The target is a phage portal protein from Lactobacillales, or possibly one domain of it.

Target sequence: TSFTSVRALRNSDVFAAVRIIASDIASSPIQLVKNNMPQADTELVKLLNEKPNSEMDGWHLKFALAVNMLLNGNSFAEIKRNGEKVEEIHLLPNSSVTVTQLDNGTLSYQIGDKKRRVKSSDILHFKYFTQDGLTGLPPLYALRD

Starting minibinder sequence: RRWRPVRARLVIEQRLKIRFGGEEYDIILHADREVEALLNDDSIRLQLGNTILEVPADDSGPAVAIR

Here is the predicted structure of the unmutated complex.
């Protein structure tokens, strides 16, 4: 096998590719769609794309979600609600989230050291590639020379 | 070995469900960029800024989607 005809990804190449792709995702407006129809001018669209919470703007939230998804295969955000209204969207560190499958096949999420349970309807869980339906596999990875 | 210049599209799309106002919607994260690439029978070399990402030509390589 010719050494020069195939190039392995190095860690620096993975991080550079992730940064470029995540920046593209962050710079693209999140779309909200129902019945294949884009939903413009909703509070949710504005929340997601402008100021999802007091700590991050939309660009930074999207960038972080994309980076985590691309490096780990998973990224998570918690939806904070007041009744039916979505109030904020908060990034969750991957290390703070435990995903388990319940007996009925649905996913259960526990957050943080105190294992606070959060309903799956209150989690945005991006999974890029998955073999078991529970968690994603990293879409990019380093190969060794 | 012959490398052939091509133009490729790098497309990322992630679709999730969210409930809002009693209705269910899709949230779509999307990115779509045109990239310069070199192709041979085995591999595609994508130019991503100053970085070259080489993946197998059959679309089964690392999960950078090429369309």
């Amino acid at each position: 096998t010719s050494f020069t005809s195939v190039r392995a990804l190095r860690n620096s190449d993975v991080f550079a590719a992730v940064r470029i792709i995540a920046s593209d995702i962050a710079s693209s407006p999140i779309q909200l769609v129902k019945n294949n129809m884009p939903q413009a001018d909703t509070e949710l669209v504005k929340l997601l794309n402008e100021k999802p919470n007091s700590e991050m703007d939309g660009w930074h939230l999207k960038f972080a979600l994309a980076v985590n998804m691309l490096l780990n295969g998973n990224s998570f955000a918690e939806i904070k609600r007041n009744g039916e209204k979505v109030e904020e969207i908060h990034l969750l560190p991957n290390s703070s989230v435990t995903v388990t499958q319940l007996d009925n096949g649905t996913l259960s999420y526990q957050i943080g050291d105190k294992k606070r349970r959060v309903k799956s309807s209150d989690i945005l869980h991006f999974k890029y590639f998955t073999q078991d339906g529970l968690t994603g596999l990293p879409p990019l990875y380093a190969l060794r020379d | 070995r012959r490398w052939r210049p091509v133009r490729a599209r790098l497309v990322i799309e992630q679709r999730l469900k969210i409930r809002f106002g009693g209705e269910e919607y899709d949230i779509i994260l999307h990115a779509d960029r045109e990239v310069e690439a070199l192709l041979n029978d085995d591999s595609i070399r994508l130019q991503l800024g100053n970085t070259i990402l080489e993946v197998p030509a059959d679309d089964s390589g690392p999960a950078v989607a090429i369309r």

All structures and binding outcomes here were computed, and none was measured.

## Mutant 1: A63G

The starting design served as our template. Its loop residue Ala63 only grazed the target's Tyr128, and A63G removed that methyl group. Predicted affinity was essentially unchanged. Gly63 made no lasting contact, while the binder repositioned and its His30 picked up the target's Pro29 and Gln31. The methyl apparently contributed little, and the template stayed.

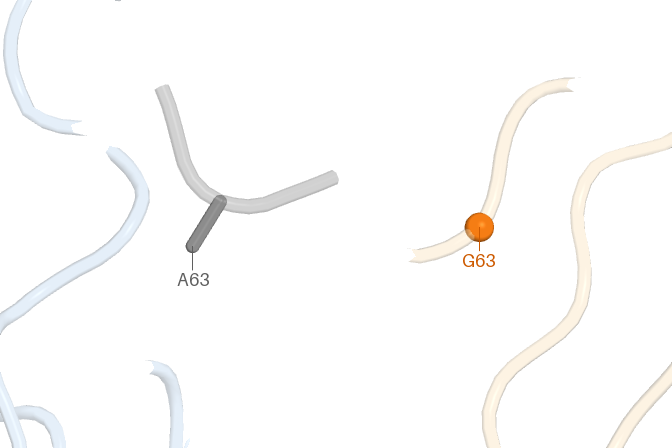
Close-up of A63G, with the old side chain gray and the new residue orange; target residues, blue in these views, are too distant to appear. Dashes in these pictures mark polar contacts in a single prediction; the text follows the consensus of the predictions, so the two can differ.

## Mutant 2: P62M

Next door in the binder's loop, Pro62 had no consistent partner on the target. With P62M, the calculation showed no real preference. The longer, flexible methionine reached the target's Ile21 and Leu140, but binder Gln14 lost its contact with target Tyr128. Gains and losses may have cancelled, and the mutation was left behind.

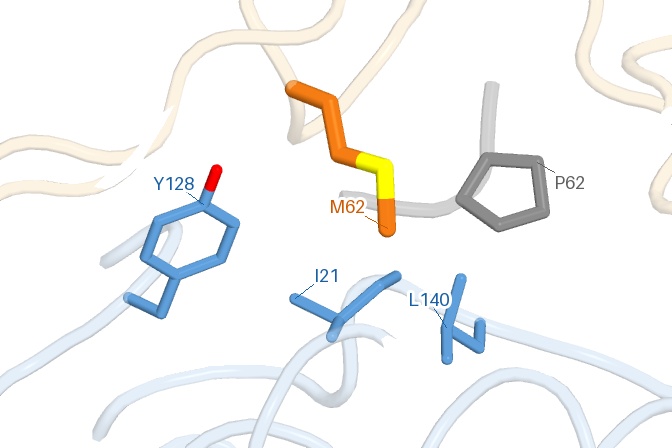
P62M beside target Ile21, Tyr128 and Leu140.

## Mutant 3: Q14I

Gln14, in the binder's first strand, lay against the target's Met69, Phe126 and Tyr128. Q14I made it branched and nonpolar. This mutant was predicted to bind about as well as the template, which we kept. Ile14 held on to Met69 and Phe126 but lost Tyr128 as the binder moved. Extra hydrophobicity here seemed to buy nothing.

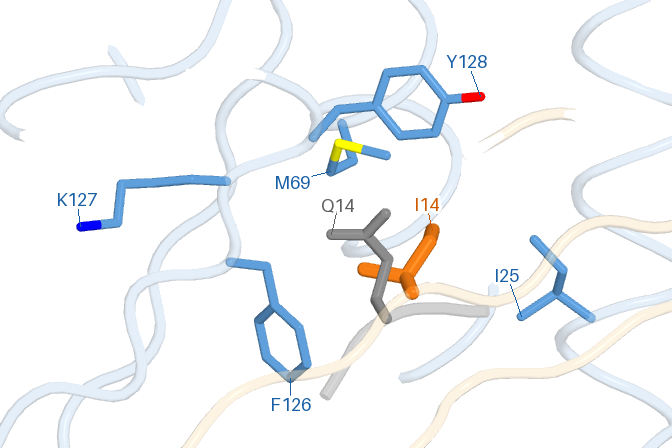
Q14I among target Ile25, Met69, Phe126, Lys127 and Tyr128.

## Mutant 4: A63L

A63L enlarged the binder alanine that skimmed the target's Tyr128. In silico, it performed on a par with the template and was not adopted. The binder settled differently, and Leu63 merely brushed the target's Phe129, suggesting that this loop position had no pocket to fill.

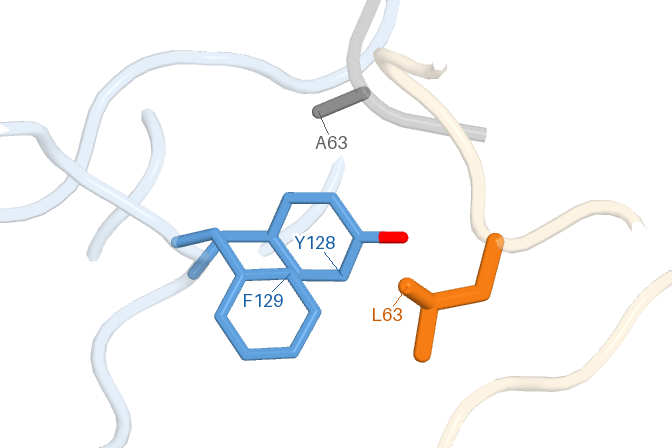
A63L near target Tyr128 and Phe129.

## Mutant 5: Q14R+F20L

Both mutations fell in the binder's first strand, where Gln14 met the target's Met69, Phe126 and Tyr128, and Phe20 met its Leu44 and Val86. The pair left predicted affinity about level, so the template stood. Arg14 kept Met69 and Tyr128 and hydrogen-bonded to the backbone of target Lys127. The smaller Leu20 retained only Leu44. Both may have been harmless, or one may have offset the other.

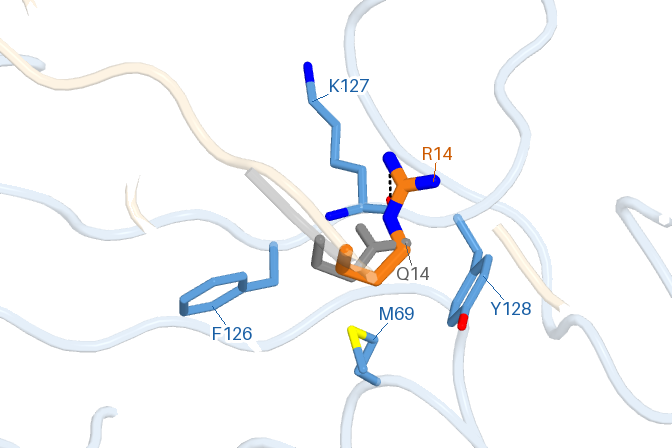
Q14R with target Met69, Phe126, Lys127 and Tyr128.

## Mutant 6: T51D+E54S

In the binder's fourth strand, Thr51 rested on the target's helical residues Asp13 and Ala16, and Glu54 lay against its Arg7. T51D+E54S was predicted to bind more weakly, and we set it aside. The binder shifted, with Asp51 close to the like-charged Asp13 and Ser54 touching target Leu143 instead of Arg7. Repulsion between the carboxylates was a plausible cause, as was losing an acid beside the arginine, but this mutant could not separate them.

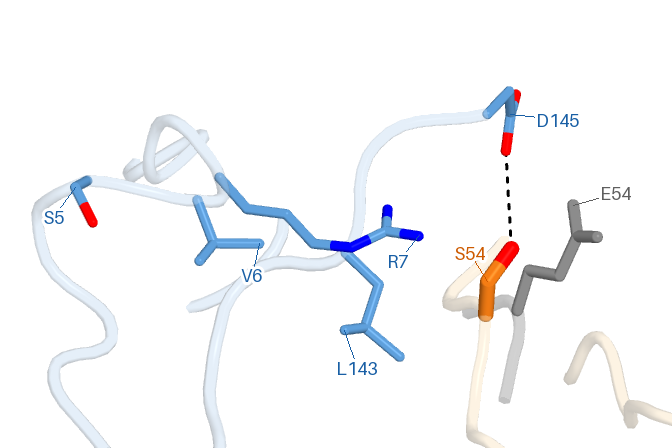
E54S with target Ser5, Val6, Arg7, Leu143 and Asp145.

## Mutant 7: V64L

Val64, in the binder's fifth strand, did not regularly touch the target. V64L, which added a carbon, was neither favored nor disfavored by the calculation. Although the binder moved, Leu64 also found no partner, probably because it lay outside the interface. We kept valine.

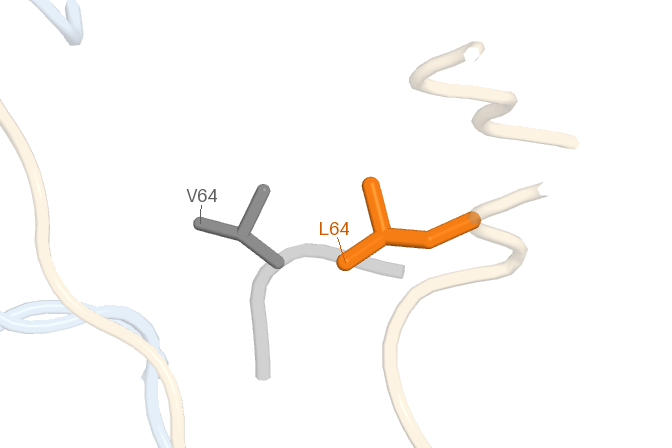
V64L, with no target residue near enough to be drawn.

## Mutant 8: G21R+I28V

The binder's loop residue Gly21 made glancing contact with target Glu84. Ile28, in the second strand, paired its backbone with target Gln31 and leaned on Val33. G21R+I28V made little difference to predicted binding and was not retained. In an altered pose, Arg21 formed a salt bridge with target Glu43, and Val28 preserved the isoleucine's contacts. Salt bridges exposed to water often add little, which may have applied here.

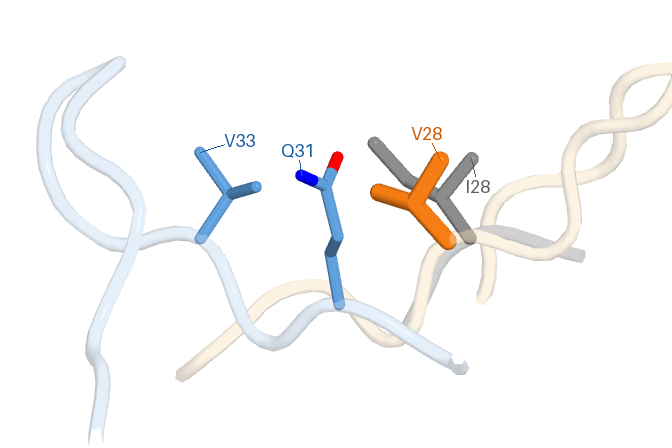
I28V against target Gln31 and Val33.

## Mutant 9: R1S+A63R

Arg1, at the binder's amino terminus, had no stable target contact, and Ala63 had just its light touch on target Tyr128. After R1S+A63R, predicted affinity remained much the same, as did our template. The binder repositioned, but neither new side chain engaged the target. Position 63 had now accepted glycine, leucine and arginine, as one would expect of a peripheral site.

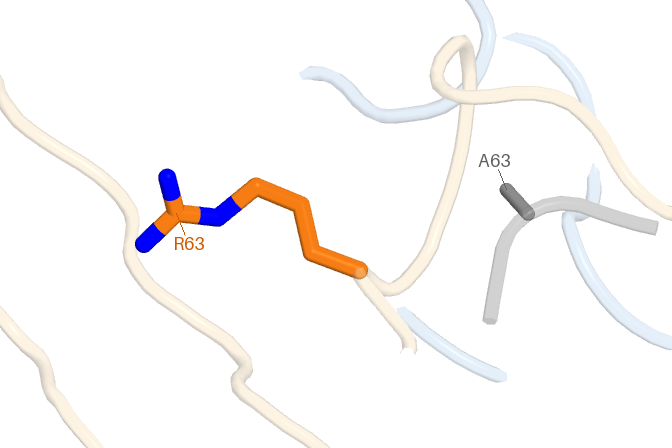
A63R, with no target residue in drawing range.

## Mutant 10: I27R

Ile27, in the binder's second strand, lightly touched the target's Ile30, Gln31, Leu32, Leu48 and Leu124. I27R put a long, charged side chain there. Predicted affinity fell sharply, and the mutant was dropped. The calculation could not place the binder reliably, so there were no new contacts to read. The isoleucine's neighbors were mostly hydrophobic, and burying a charge among them was probably costly.

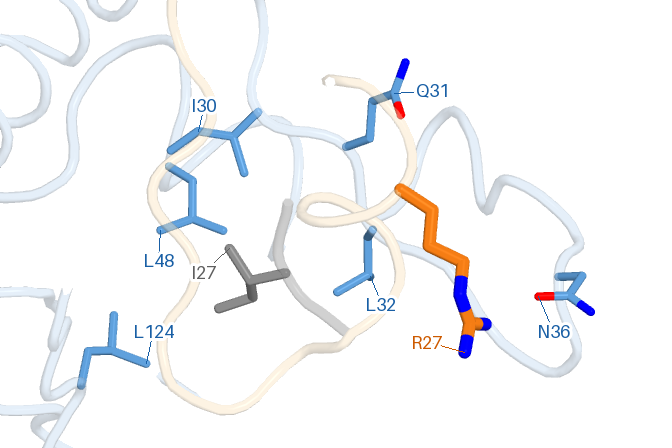
I27R overlaid on the template's pose, with target Ile30, Gln31, Leu32, Asn36, Leu48 and Leu124.

## Mutant 11: R1P+I27K

This pair changed the binder's unengaged Arg1 and, again, Ile27 beside the target's nonpolar cluster. It underperformed the template by a wide margin in silico and was discarded. No trustworthy binding arrangement emerged. Proline's share was not tested separately, but position 1 had tolerated serine, and arginine at 27 had been damaging alone. The lysine's charge was therefore the likelier cause.

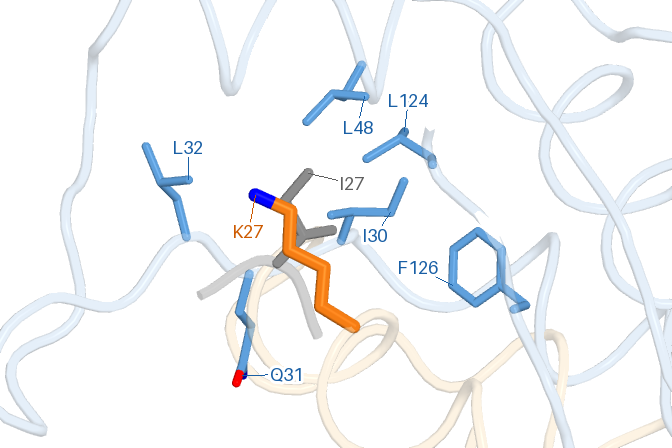
I27K overlaid on the template's pose, with target Ile30, Gln31, Leu32, Leu48, Leu124 and Phe126.

## Mutant 12: I28V

Here I28V came alone, shortening the binder residue that paired with target Gln31 and rested on Val33. It was predicted to bind no better or worse, so isoleucine stayed. Val28 kept both interactions. Both residues are beta-branched and well suited to strands, which likely made them interchangeable.

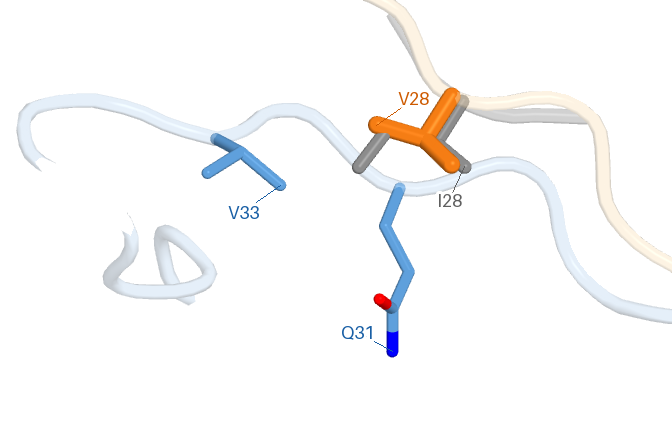
I28V beside target Gln31 and Val33.

## Mutant 13: R33K

Arg33, in the binder's second strand, formed a salt bridge with Asp24 on a target helix. R33K conserved the positive charge. The calculation disfavored it, and we kept arginine. Lys33 still made the bridge, but the binder shifted and its Ile12 lost target Tyr128. These contacts did not clearly explain the result; perhaps arginine's broad guanidinium group held the carboxylate in a better geometry.

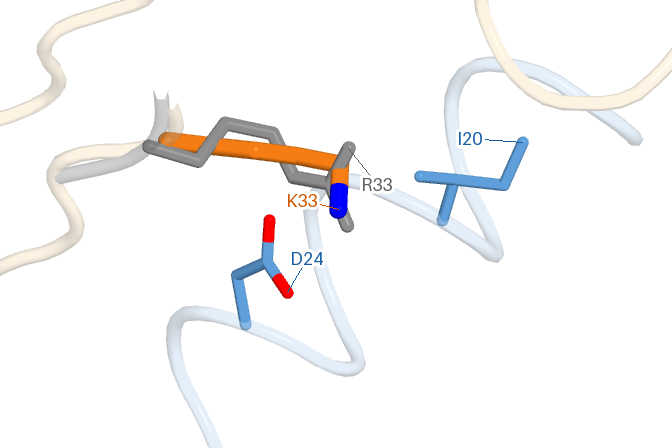
R33K with target Ile20 and Asp24.

## Mutant 14: I28P+A63R

These mutations replaced binder Ile28, whose backbone was hydrogen-bonded to target Gln31, and Ala63, at the fringe of target Tyr128. The mutant was predicted to bind far worse, yielded no dependable model of the complex, and went no further. Because A63R had been tolerated in mutant 9, suspicion fell on the proline. Unlike isoleucine or valine, it lacks an amide hydrogen and distorts strands, so it probably disrupted the pairing with the target.

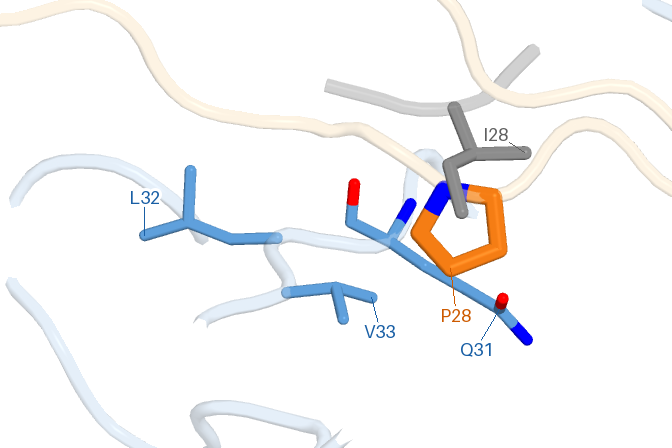
I28P overlaid on the template's pose, with target Gln31, Leu32 and Val33.

## Mutant 15: R19E

Arg19, in the binder's first strand, hydrogen-bonded through its backbone to target Arg81. R19E reversed its charge. Predicted affinity hardly moved, and the template was unchanged. Glu19 made the same backbone bond and no salt bridge with Arg81, suggesting that the main chain did the work here.

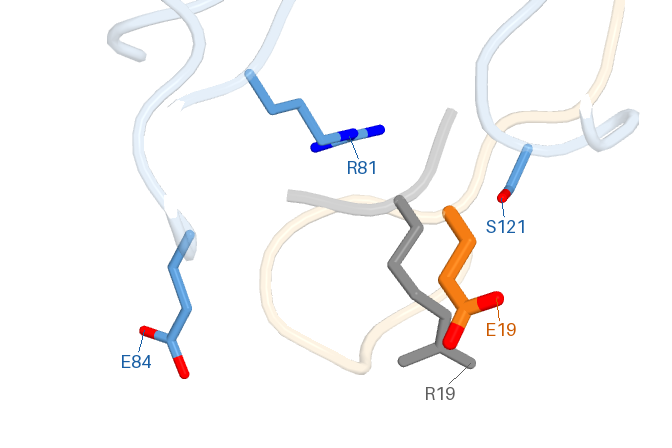
R19E near target Arg81, Glu84 and Ser121.

## Mutant 16: L16A

Leu16, also in the binder's first strand, sat against the target strand carrying Leu124, His125 and Phe126. L16A cut it back to a methyl group. The mutant outperformed the template in silico and took its place.

Binder Ala16 still touched the same target residues, in a shifted pose. Binder Ile66 gained target Tyr128, while Ile12 and Gln14 lost it, and binder Phe20 lost target Val86. That exchange did not obviously account for the gain. One possibility was that leucine had been too bulky, and alanine let the strands sit more comfortably together.

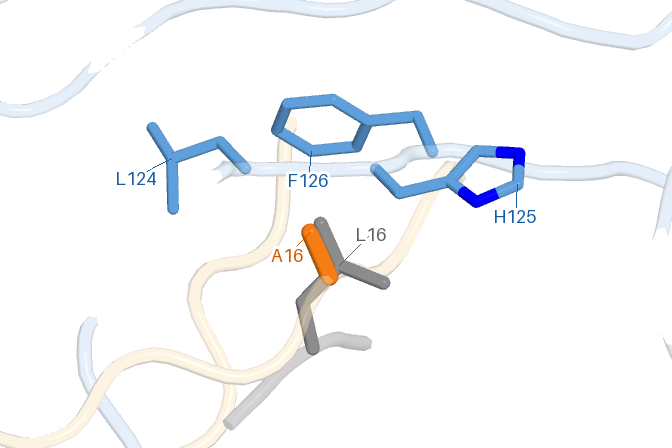
L16A against target Leu124, His125 and Phe126.

## Mutant 17: A31S+S60P

On the L16A template, the binder's second-strand Ala31 touched target Asp24 and Ile25, while its loop residue Ser60 had no regular partner. With A31S+S60P, predicted affinity increased, and both mutations were carried forward.

Ser31 kept Asp24 but lost Ile25, and Pro60 just reached target Thr4. Elsewhere, binder Gln14 gained hydrogen bonds to target Ser75 and the backbone of Leu65, and binder Ile12 recovered target Tyr128 while losing Ile25. Serine may have suited the acidic neighbor, and proline may have stiffened the loop, but neither was tested alone.

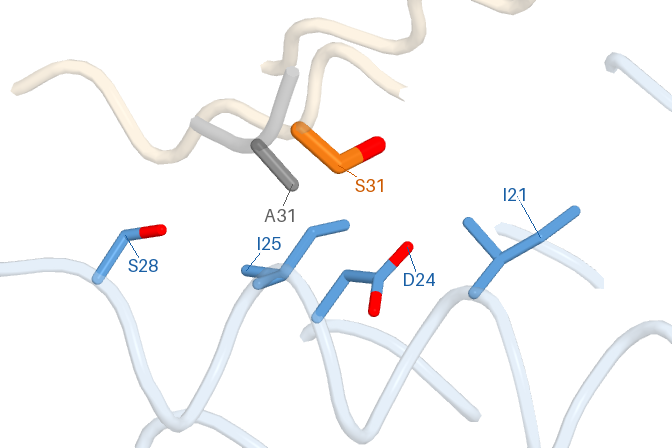
A31S with target Ile21, Asp24, Ile25 and Ser28.

## What the target wants

The best design overall was L16A+A31S+S60P. It was predicted to bind much more tightly than the starting minibinder, with a confidently modelled interface.

Final sequence: RRWRPVRARLVIEQRAKIRFGGEEYDIILHSDREVEALLNDDSIRLQLGNTILEVPADDPGPAVAIR

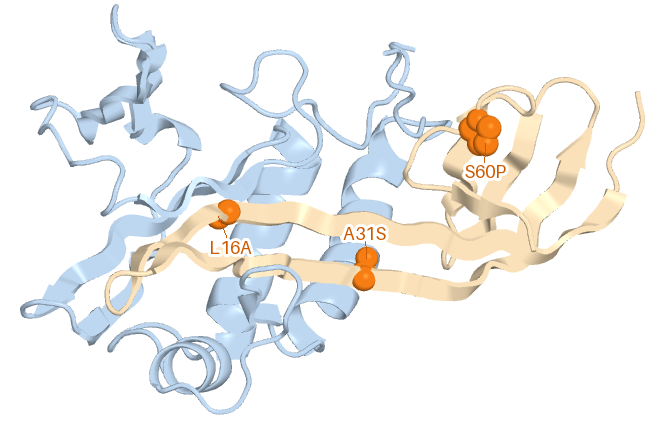
The final complex, with the target pale blue, the binder pale orange and side chains that differ from the start as orange spheres.

The predictions favored binder strands that paired directly with the target's backbone. In the final model, binder Arg15 paired with target Lys127, Asp26 with Val33, Ile28 with Gln31, Ile52 with Leu9, and Glu54 with Arg7. Position 28 accepted either isoleucine or valine, whereas proline there appeared to be something to avoid.

Nonpolar side chains supported that framework. Binder Ile27 met target Leu124 and Phe126, and both mutants with a positive charge there were strongly disfavored. Binder Ile18 and Leu29 covered neighboring hydrophobic surface, and binder Leu10, Ile12 and Leu48 gathered around target Ile21, although among these only position 18's neighbors were probed and none of the five was itself varied. At binder position 16, facing target Leu124 to Phe126, the calculation preferred small alanine to leucine.

Among polar residues, the predictions favored arginine over lysine at binder position 33, opposite target Asp24. They also favored keeping binder Thr51 by target Asp13 together with Glu54 by target Arg7, which argued against placing an acid next to Asp13. Ser31 and Pro60 were favored as a pair. Binder Gln14 ended up hydrogen-bonded to the target, though it had tolerated substitution on the starting template. The changes tried at positions 19, 21 and 62 to 64 offered little, even when they added contacts. What the predictions favored was intact strand pairing, a snug nonpolar center, and complementary charges around it.